A cysteine, set in a loop between a glutamine and a proline, was the landmark of the binding site on this target, a glutaredoxin from Bacillota. All structures and binding effects described here were estimated by computation, and only experiments could confirm them.

Target sequence: MKGDVFMQIKIIGSHQCPDTLYALHVLAEKGYEVDFVDILGSHAGLKEYLTLRETDALYKDICGTQRLGIPCMILEDGTKTLSLKDCLK

Starting minibinder, 67 residues: GNPPESELSKEERLDRVLDRLLARLLHLLMGGKPGPPHKRPATPEEMAAIDALIREGGEEYEAILRQ

Computed backbone of the complex, before any changes:
């Protein structure tokens, strides 16, 4: 019986970003175990974000705009999304 | 003088961009008021400045990655 699968999610964002704070709250209430990467909290966090932002197809519509593209949610199957709705199904 | 960036390894140039960007972002946030230990969301002005810094640094970072 696999009814006890623990939902894990990686969130790349910043506590300075209201959308990130909302996503952290909602996903924790949904029962996700959240691995939070703060882009302003460390060199490693910033590097991970910039690598994604500048190389991943997820960010092609973000680059060149005034949006940061955070929070970024990475599901445990490797799916990356900028849409919180994708994580609530 | 300082060596030109083209004489540094790719990894060293990427790290240099990250160091400058992080220092600028932290300097921006050090202008926040002293006070309670809890975090607060950034103002719209702070978010716009953060966004501008990230965009500038990301363009520089990507340019080095493509070399």
């Amino acid at each position: 019986m696999k009814g006890d699968v623990f939902m894990q999610i990686k969130i790349i964002g910043s506590h300075q970003c209201p959308d990130t704070l909302y996503a952290l709250h909602v996903l924790a209430e949904k029962g996700y175990e959240v691995d939070f990467v703060d882009i302003l909290g460390s060199h490693a966090g910033l590097k991970e974000y910039l690598t994604l932002r500048e190389t991943d197809a997820l960010y092609k519509d973000i680059c060149g705009t005034q949006r940061l593209g955070i929070p970024c949610m990475i599901l445990e199957d490797g799916t990356k999304t900028l849409s919180l709705k994708d994580c609530l199904k | 003088g300082n060596p030109p960036e083209s004489e540094l390894s790719k990894e060293e140039r990427l790290d240099r961009v990250l160091d400058r960007l992080l220092a600028r972002l932290l300097h921006l946030l050090m202008g926040g008021k002293p006070g309670p230990p809890h975090k607060r969301p950034a103002t719209p002005e702070e978010m716009a400045a953060i966004d501008a810094l990230i965009r500038e640094g990301g363009e520089e970072y990507e340019a080095i990655l493509r070399q």

In the starting model, the binder's first helix laid Leu18, Leu21, Leu22 and Leu25 across a patch that included target Leu40, His43, Leu46 and Leu50. A connecting loop ran past target His15 and Gln16, beside the landmark Cys17. The second helix met the target around Tyr49 to Glu54 and Gln66 to Leu68.

With p.Asp51Arg introduced, predicted affinity rose. The aspartate, in the second helix, had rested against target Gln66, Arg67 and Leu68. Arginine kept Gln66 and Leu68 and added a hydrogen bond to the Gln66 backbone, perhaps thanks to its longer reach. Elsewhere, binder Asp15 gained a hydrogen bond to target His43. This candidate became the running best.

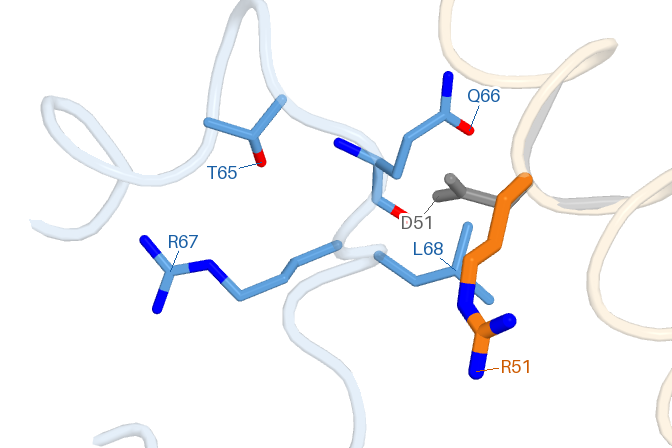
Binder p.Asp51Arg, with the old side chain gray, the new one orange, and target Thr65, Gln66, Arg67 and Leu68 blue. In every panel, a dashed line is a polar contact in that particular model; some don't hold up in repeat predictions, and the text doesn't count them.

Relative to the running best, p.Met47Arg was predicted to be detrimental to binding. Methionine had only brushed target Gln16 and Leu68, and arginine grazed Pro18 instead. Binder Asp15 lost its links to target His43 and Lys47, and binder Ala42 its packing against Gln16, suggesting that the cost was partly indirect. Methionine stayed.

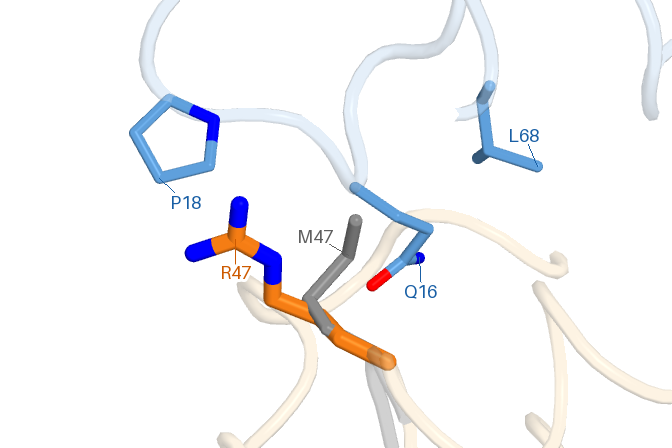
Binder p.Met47Arg beside target Gln16, Pro18 and Leu68.

Under the p.Asp19Leu variant, the modelled interaction was strongly disfavoured. The first-helix aspartate had hydrogen-bonded to target His43, and with leucine the binder could not be placed reliably. A leucine side chain cannot form that bond, which may explain the loss.

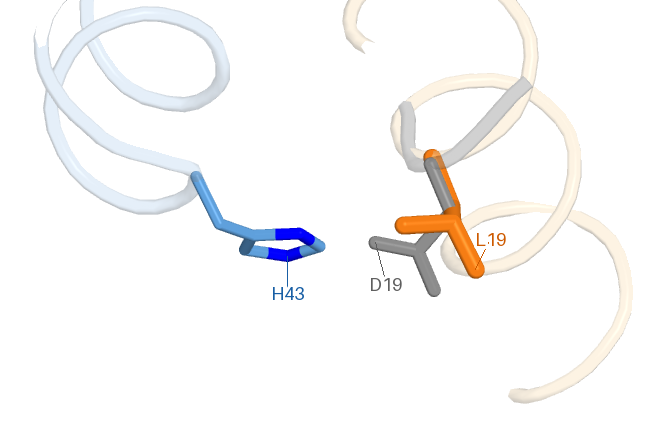
Binder p.Asp19Leu, laid onto the earlier design's pose, with target His43.

As for p.Asp19Glu + p.Leu22Pro + p.Arg51Glu, the binder ended up with far worse predicted binding and no dependable pose. The original residues had supplied hydrogen bonds to target His43 and Gln66, while Leu22 lay against target Leu40, Ser42 and Leu46. Proline disrupts helices and was the natural suspect, but the combination could not establish that.

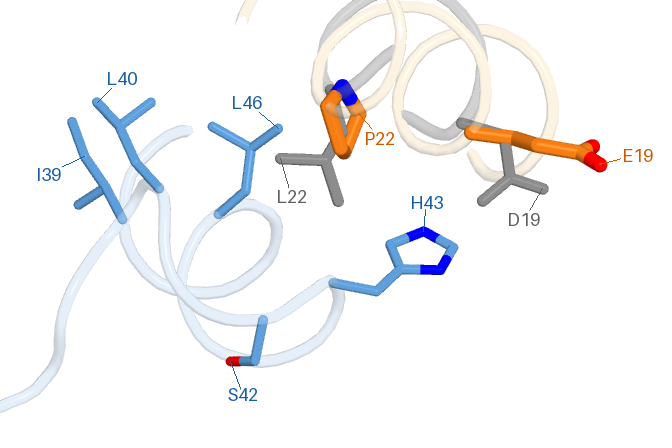
Binder p.Leu22Pro and p.Asp19Glu near target Leu40, Ser42, His43 and Leu46.

With p.Leu22Lys + p.Arg40Ala + p.Ala42Val, the binder was expected to bind far less avidly, and its placement became uncertain. Lysine brought a charge to a position facing target Leu40 and Leu46. In the binder's loop, Arg40 had skimmed target His15 and Gln16, and Ala42 had shared a backbone hydrogen bond with Gln16. Burying a charge or crowding the loop could each have contributed.

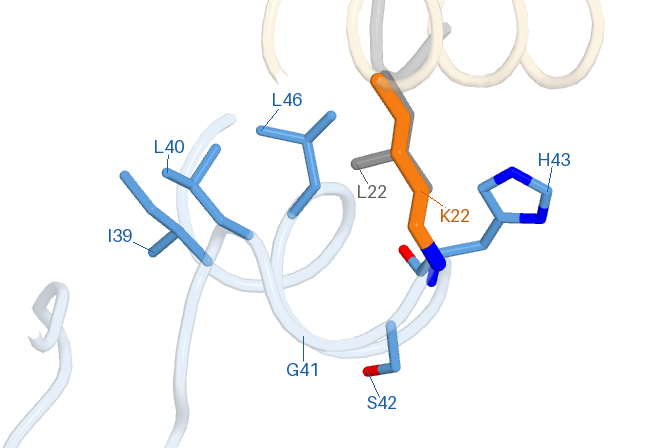
Binder p.Leu22Lys with target Ile39 through His43 and Leu46.

The prediction for p.Leu26Met + p.Leu29Trp + p.Ile54Glu read: probably a far worse binder. No trustworthy complex emerged. Binder Leu26 had lightly touched target Leu40, Leu29 had met Gln16, and Ile54 had nestled among target Tyr49, Arg53 and Leu68. Glutamate may have suited that partly nonpolar niche poorly despite the arginine, although its effect was not separated from the others.

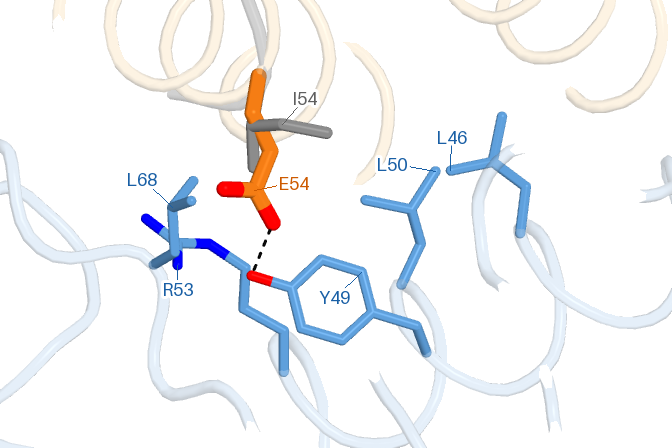
Binder p.Ile54Glu among target Leu46, Tyr49, Leu50, Arg53 and Leu68.

Once p.Leu18Asn was introduced, computed affinity fell sharply. Leucine had lain against target His43, Leu46, Lys47 and Leu50, whereas the asparagine candidate had no reliable binding mode. An amide gives up favourable contacts with water when buried against leucines, so this position appeared to need a nonpolar side chain. The running best still carried only p.Asp51Arg.

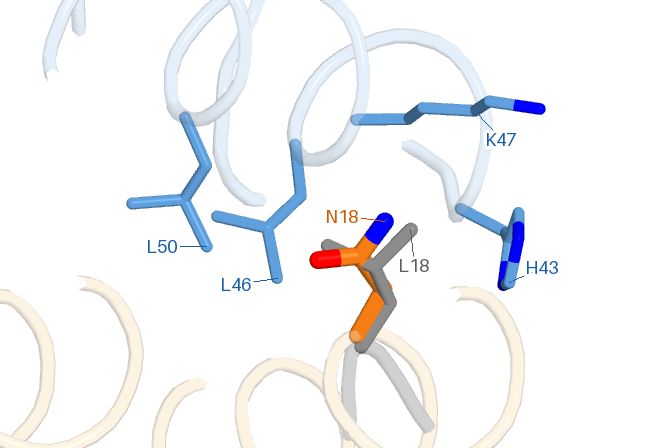
Binder p.Leu18Asn, laid onto the earlier design's pose, with target His43, Leu46, Lys47 and Leu50.

Against the running best, p.Arg55Ala was predicted to be highly beneficial for binding. Arginine had reached from the second helix to hydrogen-bond with the backbone of target Gly64; alanine sat against Gln66 instead. A small, helix-favouring residue may have fitted this target loop more comfortably, since a hydrogen bond does not always repay the cost of immobilising a long side chain. The mutation was carried forward.

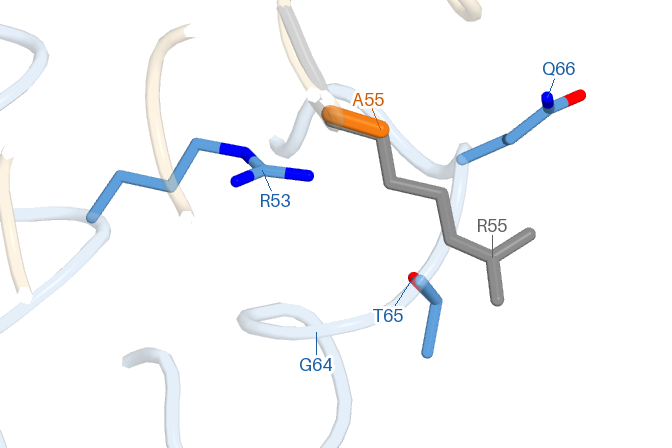
Binder p.Arg55Ala near target Arg53, Gly64, Thr65 and Gln66.

Under p.Leu29Phe, interaction with the target was computed to be disfavoured. Phenylalanine preserved leucine's contact with target Gln16 and also reached Leu40. The contacts did not explain the decline, a reminder that touching more of the target need not help. Leucine was retained.

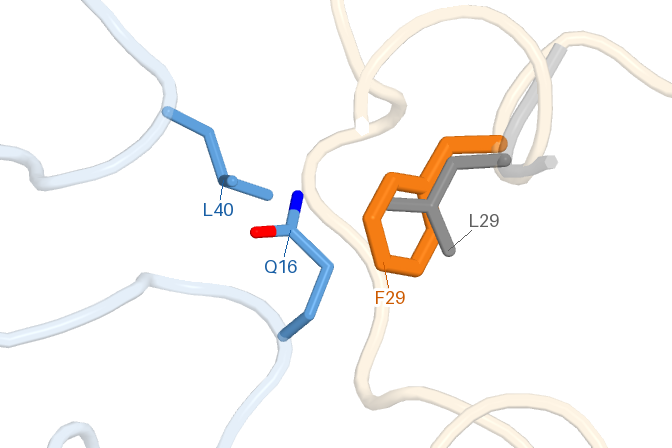
Binder p.Leu29Phe with target Gln16 and Leu40.

As for p.Leu21Asn, the candidate ended up binding far worse in the prediction. The binder's Leu21 had leaned on target Leu46, and its replacement left the pose unresolved. As at position 18, a polar amide was probably a poor partner for the target's leucine patch.

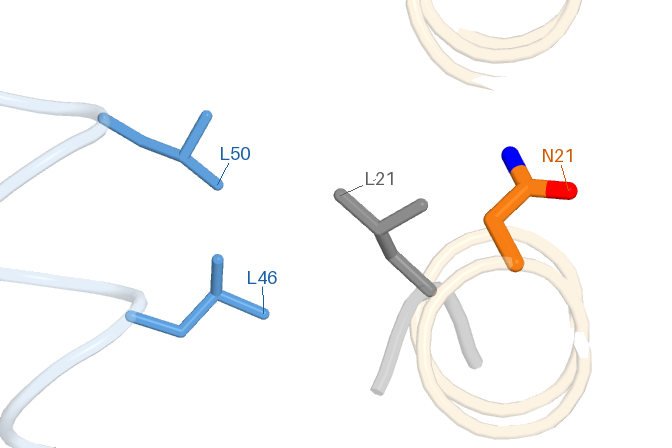
Binder p.Leu21Asn facing target Leu46 and Leu50.

With p.Lys39Leu, the binder was expected to hold the target less avidly. The loop lysine had rested on target His15, while leucine made only glancing contact with His15 and Gln16. Lysine's long, unbranched chain may have lain along the histidine ring more easily, and it stayed in the design.

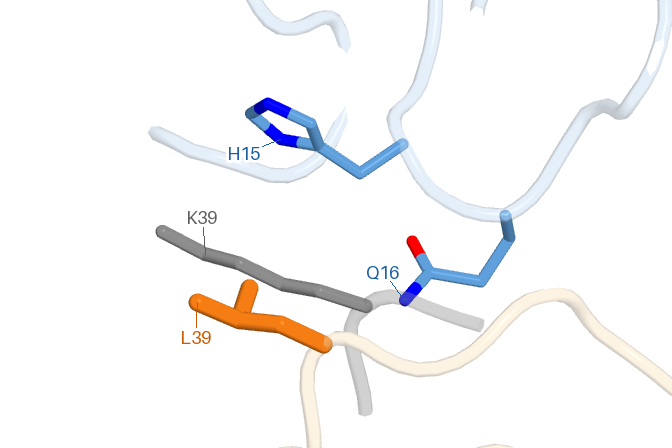
Binder p.Lys39Leu beside target His15 and Gln16.

For p.Glu62Arg, the computed verdict was a probable improvement in binding. Glutamate had sat against target Glu54, placing two negative charges together. Arginine kept the contact, formed a salt bridge with Glu54 and extended to target Cys63. Complementary charge was a plausible reason for the gain, and the mutation joined the running best.

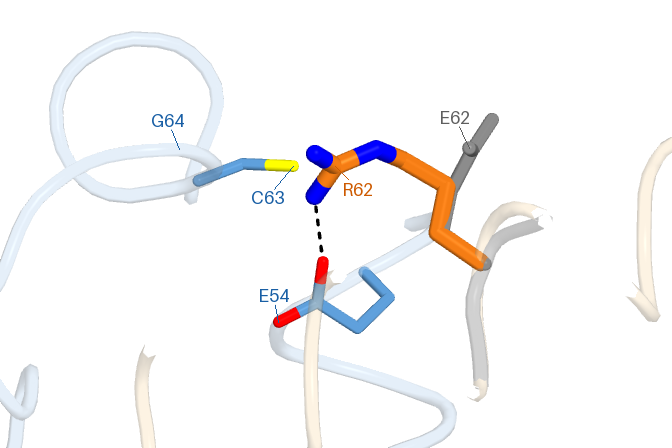
Binder p.Glu62Arg with target Glu54, Cys63 and Gly64.

With p.Leu18Val introduced, predicted affinity held about steady. The shorter valine retained target His43, Leu46 and Lys47 but no longer reached Leu50, while binder Asp15 gained a salt bridge to Lys47. Set beside the asparagine result, this suggested that nonpolar character mattered more here than exact size. The running best kept leucine.

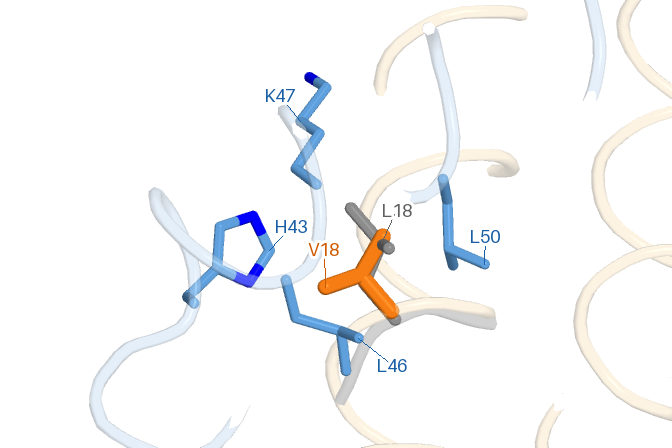
Binder p.Leu18Val against target His43, Leu46, Lys47 and Leu50.

Relative to the running best, p.Leu18Ile + p.Gly58Arg + p.Arg62His was predicted to be severely detrimental. Isoleucine lost target Leu50, and histidine traded the salt bridge with target Glu54 for a hydrogen bond. Arg58, replacing a glycine that had scarcely touched the target, bridged to Glu54 but also approached the like-charged target Arg53. Binder Leu21, His38 and Ile50 lost packing too. No single mutation could be blamed, and none was kept.

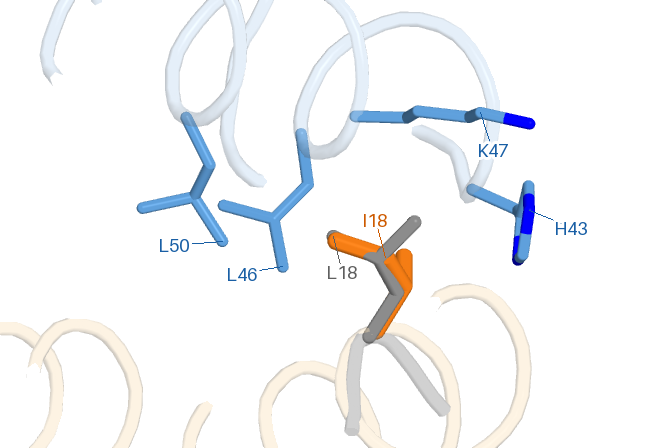
Binder p.Leu18Ile with target His43, Leu46, Lys47 and Leu50.

Under the p.Leu18Val + p.Leu28Val + p.His38Pro variant, the modelled interaction was favoured. Val18 again gave up target Leu50, and position 28 had no stable target contact before or after. Pro38 lost histidine's packing against target Gln16 but kept the backbone hydrogen bond to it. Binder Asp15, Leu25 and Pro37 gained contacts with target Lys47, Leu46 and Gly41, respectively, while binder Ile50 left Leu68. Proline may have stiffened the loop, but its contribution was not isolated. All three mutations were carried forward.

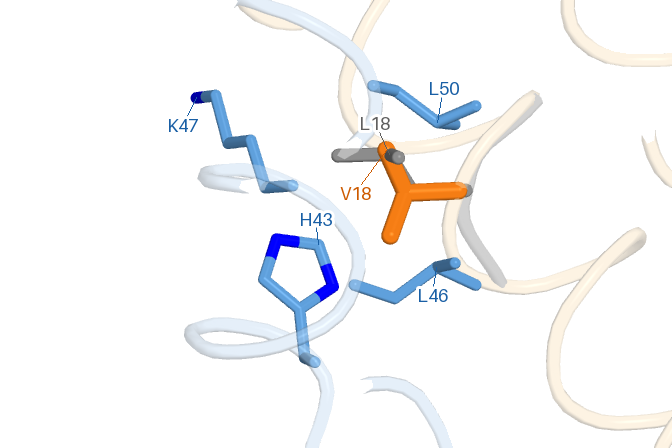
Binder p.Leu18Val beside target His43, Leu46, Lys47 and Leu50.

As for p.Leu21Phe, the binder was predicted to end up binding about as well as before. Leucine had engaged target Leu46 and Leu50, whereas phenylalanine only grazed Leu46. The contacts did not show why this cost so little, though phenylalanine, unlike asparagine, preserved the helix's nonpolar face. Leucine remained.

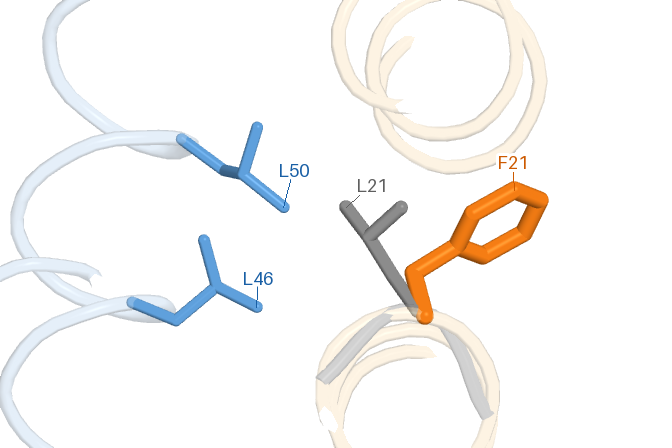
Binder p.Leu21Phe near target Leu46 and Leu50.

With p.Arg51Met, the binder was expected to bind much as before. In the running best, Arg51 lay against target Gln66 and Leu68 without its earlier hydrogen bond, and methionine made the same contacts. A long, uncharged side chain thus seemed sufficient, but the running best was unchanged.

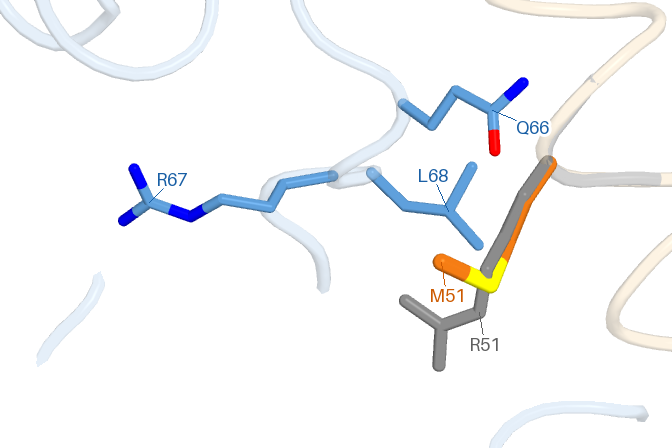
Binder p.Arg51Met with target Gln66, Arg67 and Leu68.

The prediction for p.Arg51Glu read: probably a neutral change. Glutamate also rested on target Gln66 and Leu68, while binder Arg62 came close to the like-charged target Arg53. Since positive, neutral and negative side chains all served here, the earlier advantage over aspartate more plausibly reflected length than charge, although the surrounding design had changed. Arginine stayed.

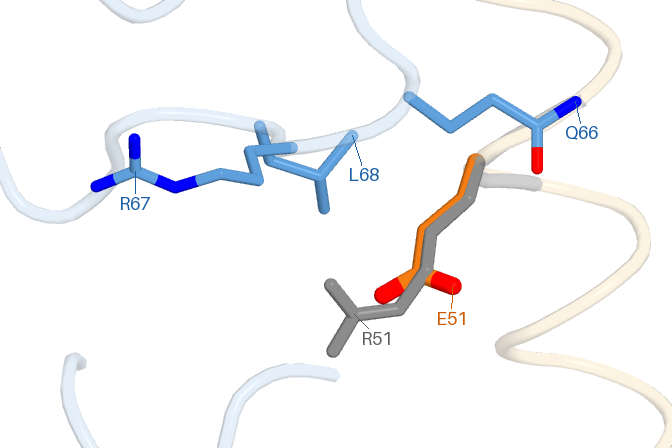
Binder p.Arg51Glu with target Gln66, Arg67 and Leu68.

The best design overall carried p.Leu18Val + p.Leu28Val + p.His38Pro + p.Asp51Arg + p.Arg55Ala + p.Glu62Arg. It was predicted to bind far better than the start, through a confidently modelled interface.

Final sequence: GNPPESELSKEERLDRVVDRLLARLLHVLMGGKPGPPPKRPATPEEMAAIRALIAEGGEEYRAILRQ

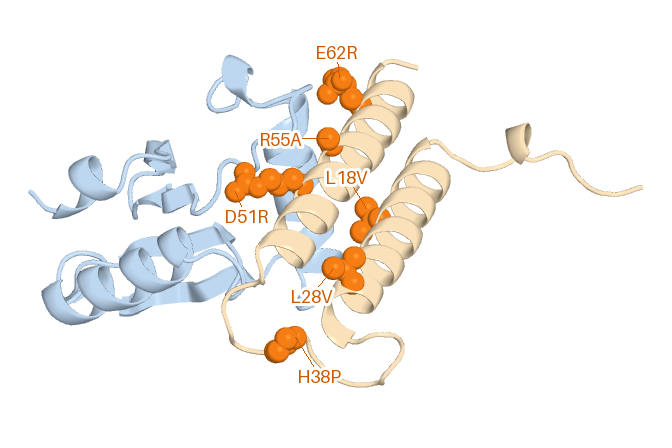
The whole final complex, with the target pale blue, the binder pale orange and the side chains that differ from the start as orange spheres.

Taken together, the predictions favoured a nonpolar helical face, made of binder positions 18, 21, 22 and 25, over target Leu40, Leu46 and Leu50. Leucine or valine served at 18, and leucine or phenylalanine at 21. Acidic residues bordered this face, with binder Asp15 and Asp19 bonding to target His43, and binder Glu11 and Asp15 pairing with target Lys47. The binder's loop held target Gln16 through backbone hydrogen bonds from positions 38, 40 and 42, with lysine preferred over leucine at 39 beside target His15.

Along the second helix, the favoured design kept Ile54 among target Tyr49, Arg53 and Leu68, and Tyr61 hydrogen-bonded to target Thr51. The predictions preferred a side chain longer than aspartate at 51, a small alanine at 55 beside target Gln66, and arginine at 62 opposite target Glu54.

They argued against asparagine at binder positions 18 and 21, leucine at 19, phenylalanine at 29 and arginine at 47. Proline or lysine at 22, glutamate at 54 and arginine at 58 also looked risky, although each appeared only alongside other mutations.